# Side-chain swaps in a minibinder against the protein annotated as RNA signal recognition particle 4.5S RNA

The target is a protein chain annotated as "RNA signal recognition particle 4.5S RNA".

Target sequence: MDKYIDGFLLCVPKANLETYKKMATHAEGIWREHGALDYREGVADDIDGEGFASFSAAAGAREGEVVVFAWILYPSKEARNSINAKVMSDPRLAEMCCEGVFDVKRMCWGGFATLVGN

Starting binder sequence: NEDAGLTEEEKEEIEEEIKEKLEEMSEEEVEEAVDEEKEEDIRNLLQALLRAVKKSGSKRDFKMVIGFMRQTGLLRKVLRIVRRAHKKHHN

This is the structural model for those sequences.
Amino acid sequence: MDKYIDGFLLCVPKANLETYKKMATHAEGIWREHGALDYREGVADDIDGEGFASFSAAAGAREGEVVVFAWILYPSKEARNSINAKVMSDPRLAEMCCEGVFDVKRMCWGGFATLVGN
Amino acid sequence: NEDAGLTEEEKEEIEEEIKEKLEEMSEEEVEEAVDEEKEEDIRNLLQALLRAVKKSGSKRDFKMVIGFMRQTGLLRKVLRIVRRAHKKHHN
């Protein structure tokens, strides 16, 4: 079975970025413990240039926010579903207070089948 | 996919019913439903819903679990389980 990917696109107020990083670091540990193969979160640096569609527009970024692009790699789609269920039921995830850190309503999250890549 | 063909309105109705039924149940009643579920992934999702609705969870936690259920086609299946558990104690 091919590996599987969760992708995320979200906006974090600049003032909250340090808090967000702490939360994401804690979440990374939980996902990896439950079997994720890789976990990455990138903060926007060089994303809005002439000649391409805008990541900022796609994410719905507002003034004072930075775009975060993230992904999680799994051994298979079945593993992705099982690992996500385990992570969401992990009581350590509830220990993270993330109310008001970023706008969950504007977060994109979804699964992607591997098209290319080992 | 059991959820194939559901409109956005129907999905929202299912989500609201799941929330309402869980809110009407005691923490112990939801825990019983969690313990009775044989499929590990479903049991884990019910546990996450219990935490989000009955314990220290947040609106974000509920939205994430529901979002996952939408992605994986589990809305109808979880609704049936919640309805059965609710009826056992409230009917």

Every structure and effect here is computed, with effects judged by how a prediction model scores the interface, and nothing is measured in a laboratory.

Trial 1. The binder takes p.Arg51Met in helix 3, with p.Met64Ser and p.Gln71Met in helix 4. Arg51 hydrogen-bonds to the backbone of target Ser89, Met64 rests on target Met107 and Trp109, and Gln71 hydrogen-bonds to target Arg80 and the Trp109 backbone. The variant is far inferior to the starting design by the score. No reliable binding arrangement emerges, and the three swaps cannot be judged separately.

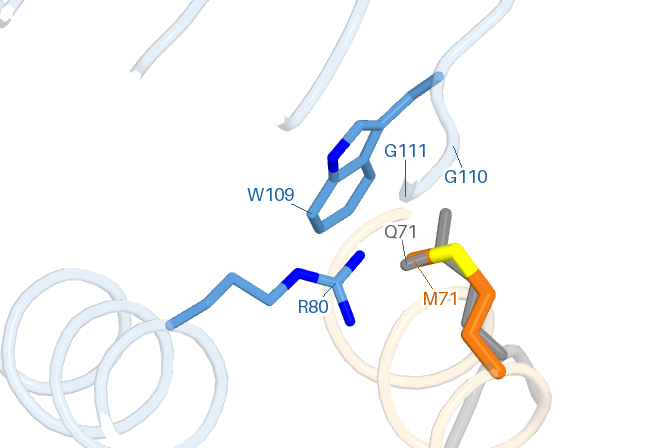
The p.Gln71Met swap beside target Arg80 and Trp109, with the old side chain gray, the new one orange and target residues blue. Throughout, dashed lines are the polar contacts of just the one model drawn; a bond that most other predictions lack is treated as absent in the text.

Trial 2. The swap p.Asn44Ser shortens a helix 3 residue lying against target Ala85 and Ser89. The modelled interaction gets weaker. Serine reaches only Ala85, so it probably covers too little of this target helix.

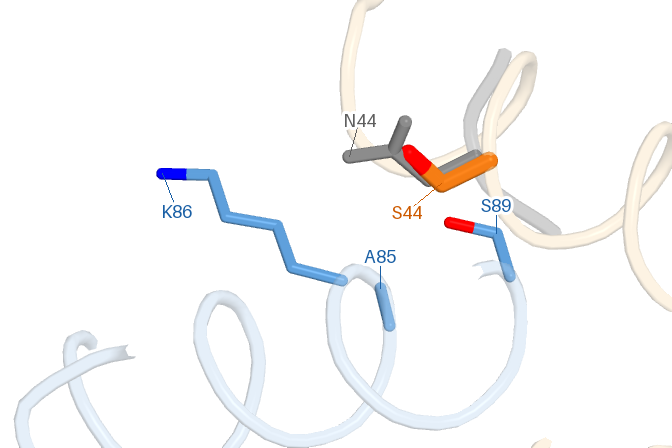
The p.Asn44Ser swap with target Ala85, Lys86 and Ser89.

Trial 3. In helix 4, p.Thr72Glu replaces a threonine that grazes target Arg80 and Asn81. This is predicted to destabilize the complex greatly. The model cannot place the binder with confidence; despite the nearby arginine, there may be no room for a longer, charged side chain.

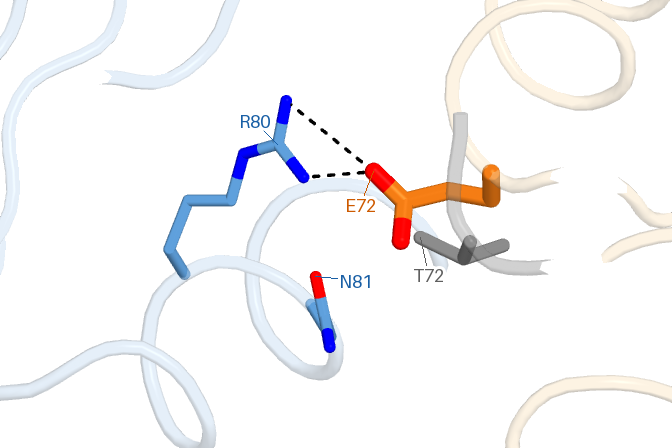
The p.Thr72Glu swap with target Arg80 and Asn81.

Trial 4. Here p.Asp41Gly accompanies p.Gln71Phe. Binder Asp41 hydrogen-bonds to target Ser82, and Gln71 bridges target Arg80 and Trp109. The pair is expected to hurt badly. No dependable pose results. Glycine may loosen helix 3, or the rigid ring may fit poorly beside Trp109.

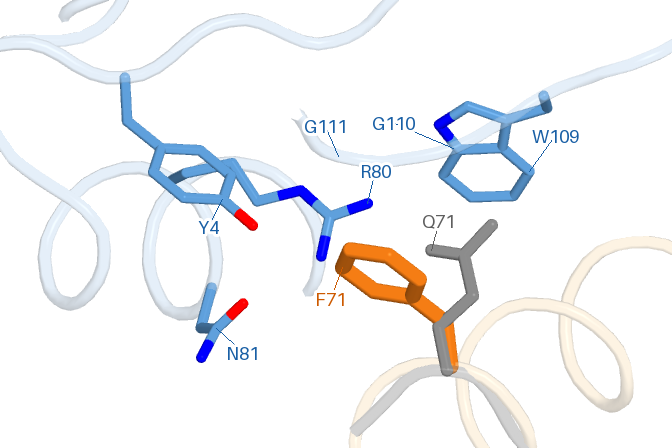
The p.Gln71Phe swap, overlaid on the incumbent's pose, near target Tyr4, Arg80 and Trp109.

Trial 5. The swap p.Val65Tyr enlarges a helix 4 residue that just reaches target Met88. The modelled interaction gets much weaker. The binder's placement becomes uncertain, plausibly because tyrosine is too bulky for the space beside that methionine.

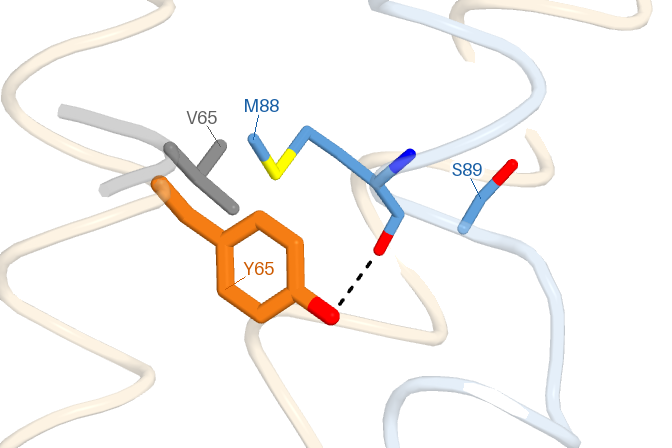
The p.Val65Tyr swap with target Met88 and Ser89.

Trial 6. Together, p.Asp41Val and p.Lys63Ser remove two binder charges. Asp41 meets target Ser82 and Ala85, while Lys63 leans on target Val104. The variant is superior by the score and becomes the incumbent. Val41 touches Ser82 without a hydrogen bond, and Ser63 brushes target Lys105. Binder Glu40 now hydrogen-bonds to Ser82 and forms a salt bridge with target Lys86, which may outweigh a lost contact between binder Phe68 and target Arg80. Neither swap can be credited alone.

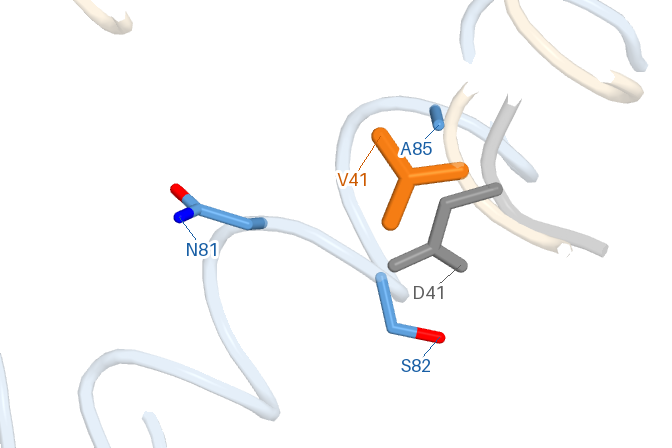
The p.Asp41Val swap with target Asn81, Ser82 and Ala85.

Trial 7. Helix 3 receives p.Val41Gln, p.Asn44Ile and p.Arg51Phe. In the incumbent, Val41 touches target Ser82, Asn44 target Ala85 and Lys86, and Arg51 target Pro91. The variant is expected to be a far weaker binder. Without a trustworthy pose, contacts cannot explain the loss.

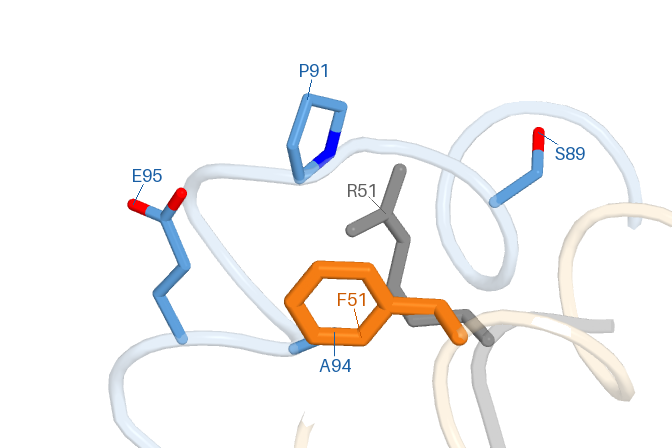
The p.Arg51Phe swap with target Ser89, Pro91 and Ala94.

Trial 8. The swaps are p.Ala48Thr, p.Arg60Val and p.Gln71Phe. Ala48 sits against target Met88 and Ser89, Arg60 lies along target Cys98 and Val104, and Gln71 bonds to target Arg80 and Trp109. The set is predicted to destabilize the complex severely, and its geometry is unresolved. Phenylalanine at position 71, shared with trial 4, is suspect but not isolated.

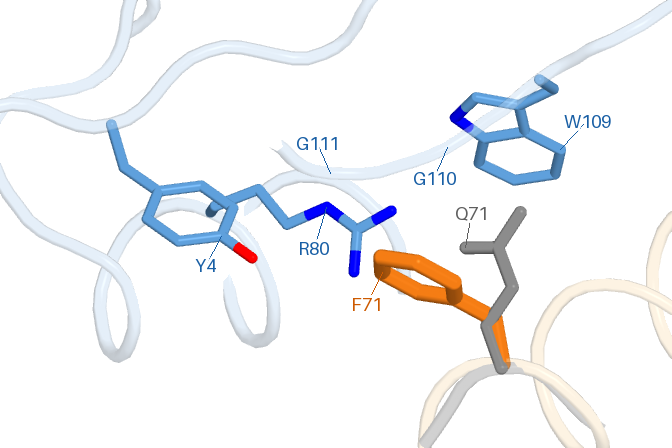
The p.Gln71Phe swap, overlaid on the incumbent's pose, near target Arg80, Trp109 and Gly110.

Trial 9. This variant combines p.Asn44Asp, p.Arg60Met and p.Phe68Leu. Asn44 contacts target Ala85 and Lys86, Arg60 target Cys98 and Val104, and Phe68 target Asn81, Asn84, Met88 and Trp109. It is inferior by the score. Asp44 keeps the same neighbours and Met60 adds target Phe102, but Leu68 gives up Asn81 and Met88 while gaining Ala85. Binder Glu40 also loses its hydrogen bond to target Ser82. Removing the broad aromatic ring is a plausible, unproven cause.

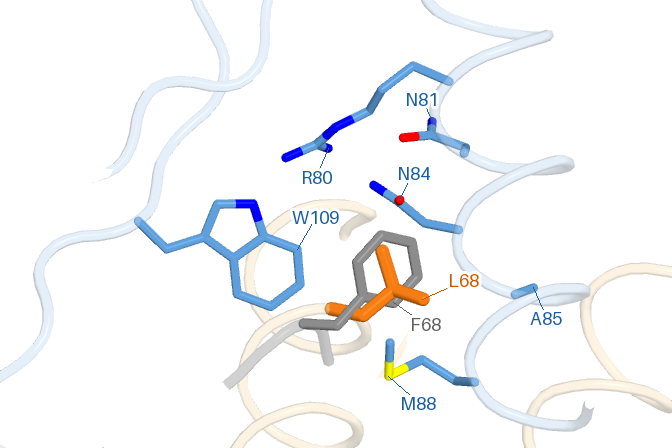
The p.Phe68Leu swap with target Asn81, Asn84, Met88 and Trp109.

Trial 10. With p.Ala48His, a ring replaces the helix 3 methyl group facing target Met88 and Ser89. The modelled interaction gets far weaker. No convincing complex forms, suggesting that the two helices approach too closely to admit histidine.

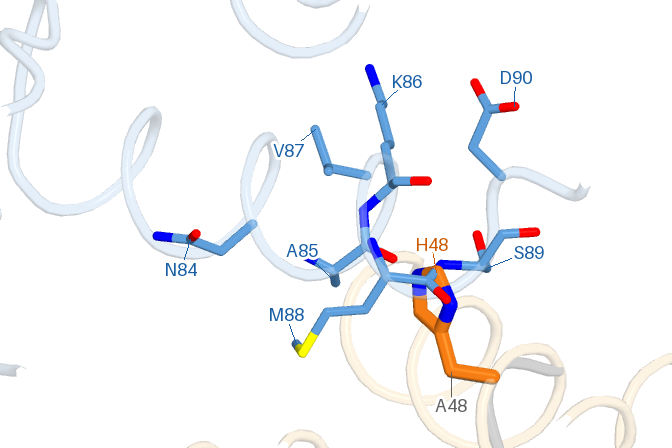
The p.Ala48His swap, overlaid on the incumbent's pose, near target Ala85, Met88 and Ser89.

Trial 11. The swap p.Arg51Leu alters a helix 3 residue whose only partner in the incumbent is target Pro91. It is expected to help and is carried forward. Leucine rests against both Pro91 and target Ser89. A compact nonpolar group probably suits the proline ring better than a long, charged one.

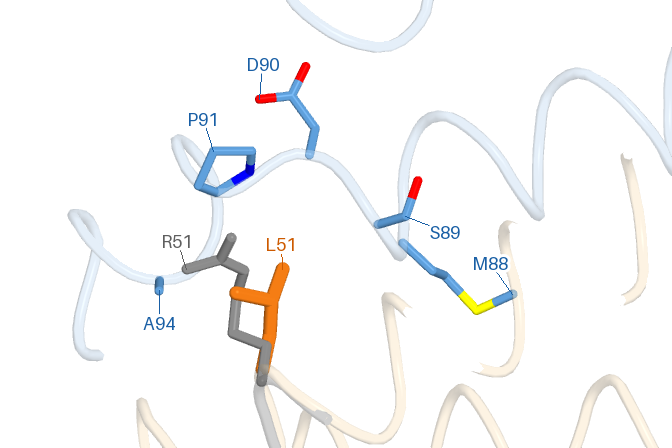
The p.Arg51Leu swap with target Ser89, Pro91 and Ala94.

Trial 12. Next, p.Ala48Arg puts a long cation in place of the alanine beside target Met88 and Ser89. The result is far inferior by the score. The model settles on no pose, and even this flexible side chain seems unable to escape the narrow gap.

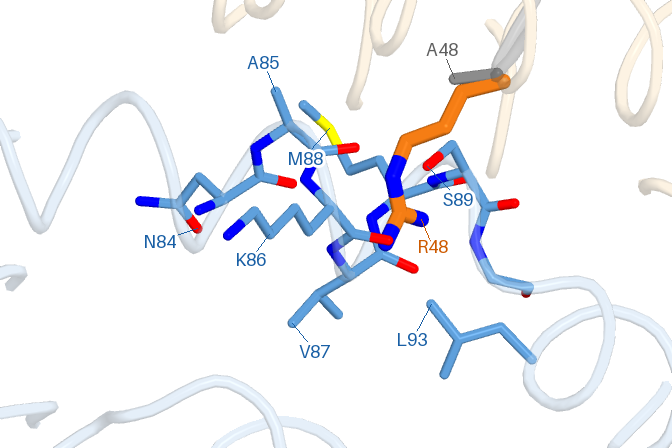
The p.Ala48Arg swap, overlaid on the incumbent's pose, near target Met88, Ser89 and Leu93.

Trial 13. The swap p.Ala48Leu offers target Met88 and Ser89 a larger hydrocarbon than the alanine they touch. The variant is expected to be a much weaker binder, and it has no reliable pose. Since aromatic, charged and aliphatic replacements fare alike, size is the likely constraint.

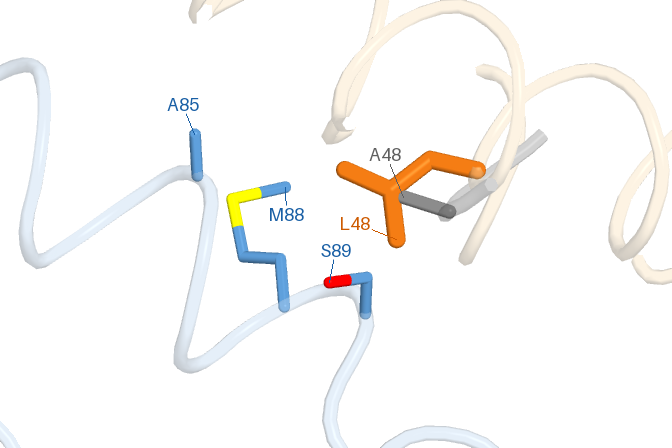
The p.Ala48Leu swap with target Ala85, Met88 and Ser89.

Trial 14. The binder takes p.Glu40Pro and p.Arg60Glu. Glu40 pairs with target Lys86, and Arg60 lies across target Cys98, Phe102 and Val104. The swaps are predicted to destabilize the complex sharply, leaving its arrangement uncertain. Proline cannot keep the salt bridge and may distort helix 3, while Glu60 would face a nonpolar patch near acidic target Glu99. Either could be responsible.

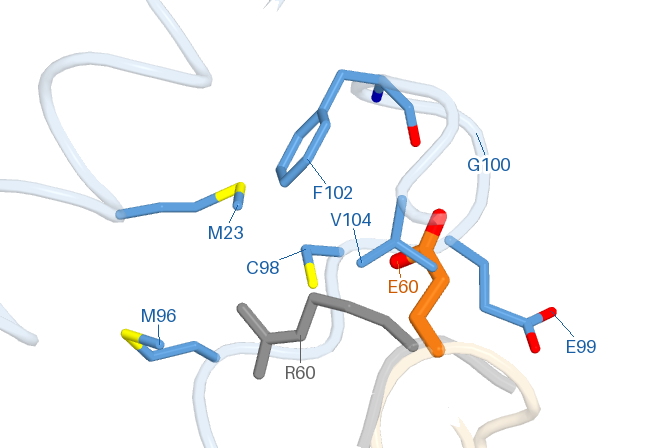
The p.Arg60Glu swap, overlaid on the incumbent's pose, near target Cys98, Glu99, Phe102 and Val104.

Trial 15. Helix 4 receives p.Arg60Met, p.Asp61Leu and p.Val65Ala. Arg60 covers target Cys98, Phe102 and Val104, Asp61 skims target Ala94, and Val65 presses on target Met88. The modelled interaction gets stronger, and all three swaps enter the incumbent. Met60 nestles among target Met23, Cys97, Phe102 and Val104, and Leu61 meets Met88 and Ala94. Ala65 scarcely reaches Met88, which binder Met64 now contacts in place of Val104. A more continuous hydrophobic surface may explain the gain, though each swap's share is unknown.

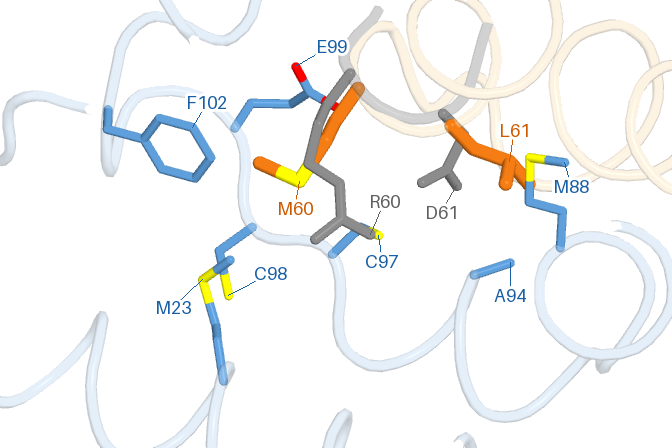
The p.Arg60Met and p.Asp61Leu swaps with target Met23, Met88, Ala94, Cys97 and Phe102.

Trial 16. The swaps p.Ser56Tyr and p.Ala65Ser change binder residues in faint contact with target Ala94 and Met88, respectively. The variant is about level by the score, so the incumbent stays. Tyr56 lies against Ala94 and hydrogen-bonds to target Glu95, while Ser65 remains marginal. The added contacts bring no evident benefit, perhaps because they are peripheral.

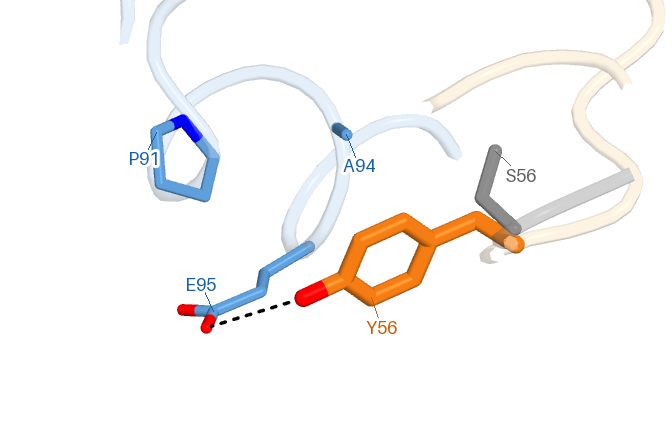
The p.Ser56Tyr swap with target Pro91, Ala94 and Glu95.

Trial 17. Here p.Asn44Tyr accompanies p.Gln71Leu. Asn44 spans target Ala85, Lys86 and Ser89, and Gln71 hydrogen-bonds to target Arg80 and the Trp109 backbone. The modelled interaction is essentially unchanged, and neither swap is kept. Tyr44 retains Ala85 and Lys86, while Leu71 forgoes the hydrogen bonds and rests on target Trp109 and Gly110. Packing may compensate for those bonds, at least in this pairing.

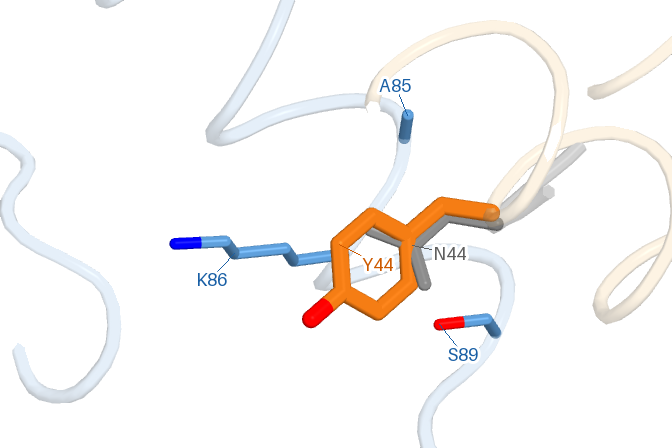
The p.Asn44Tyr swap with target Ala85, Lys86 and Ser89.

The best design overall comes from trial 15 and is far superior to the start by the score. It carries p.Asp41Val, p.Arg51Leu, p.Arg60Met, p.Asp61Leu, p.Lys63Ser and p.Val65Ala, and its interface is confidently predicted.

Final binder sequence: NEDAGLTEEEKEEIEEEIKEKLEEMSEEEVEEAVDEEKEEVIRNLLQALLLAVKKSGSKMLFSMAIGFMRQTGLLRKVLRIVRRAHKKHHN

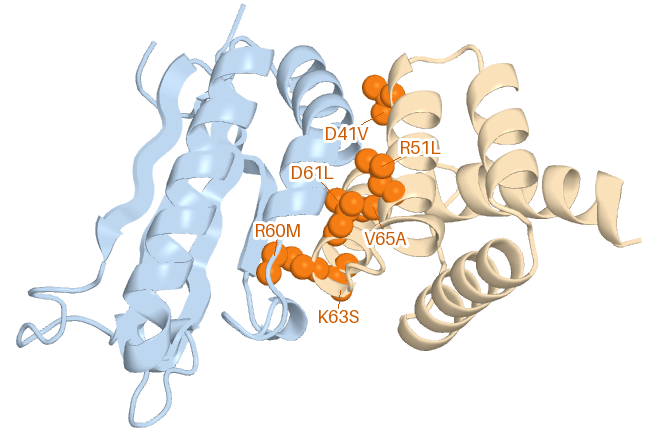
The whole final complex, with the target pale blue, the binder pale orange and side chains that differ from the start as orange spheres.

The predictions favor a hydrophobic centre with polar contacts around it. Binder Leu61, Met64 and Phe68 gather around target Met88, with the aromatic ring also reaching target Trp109. Binder Met60 covers the target patch of Met23, Cys97, Phe102 and Val104. On helix 3, the preferred residues are alanine at 48, leucine over arginine at 51, and asparagine over serine at 44.

At the edges, binder Glu40 engages target Ser82 and Lys86, while binder Ser58 and the Lys59 backbone hydrogen-bond to target Glu99. Binder Gln71 links target Arg80 and Trp109, although leucine is tolerated there alongside binder Tyr44.

The predictions argue most clearly against bulk at binder position 48, tyrosine at 65 and glutamate at 72. Proline at 40, glutamate at 60, leucine at 68 and phenylalanine at 71 also warrant caution, though that evidence comes only from combined swaps.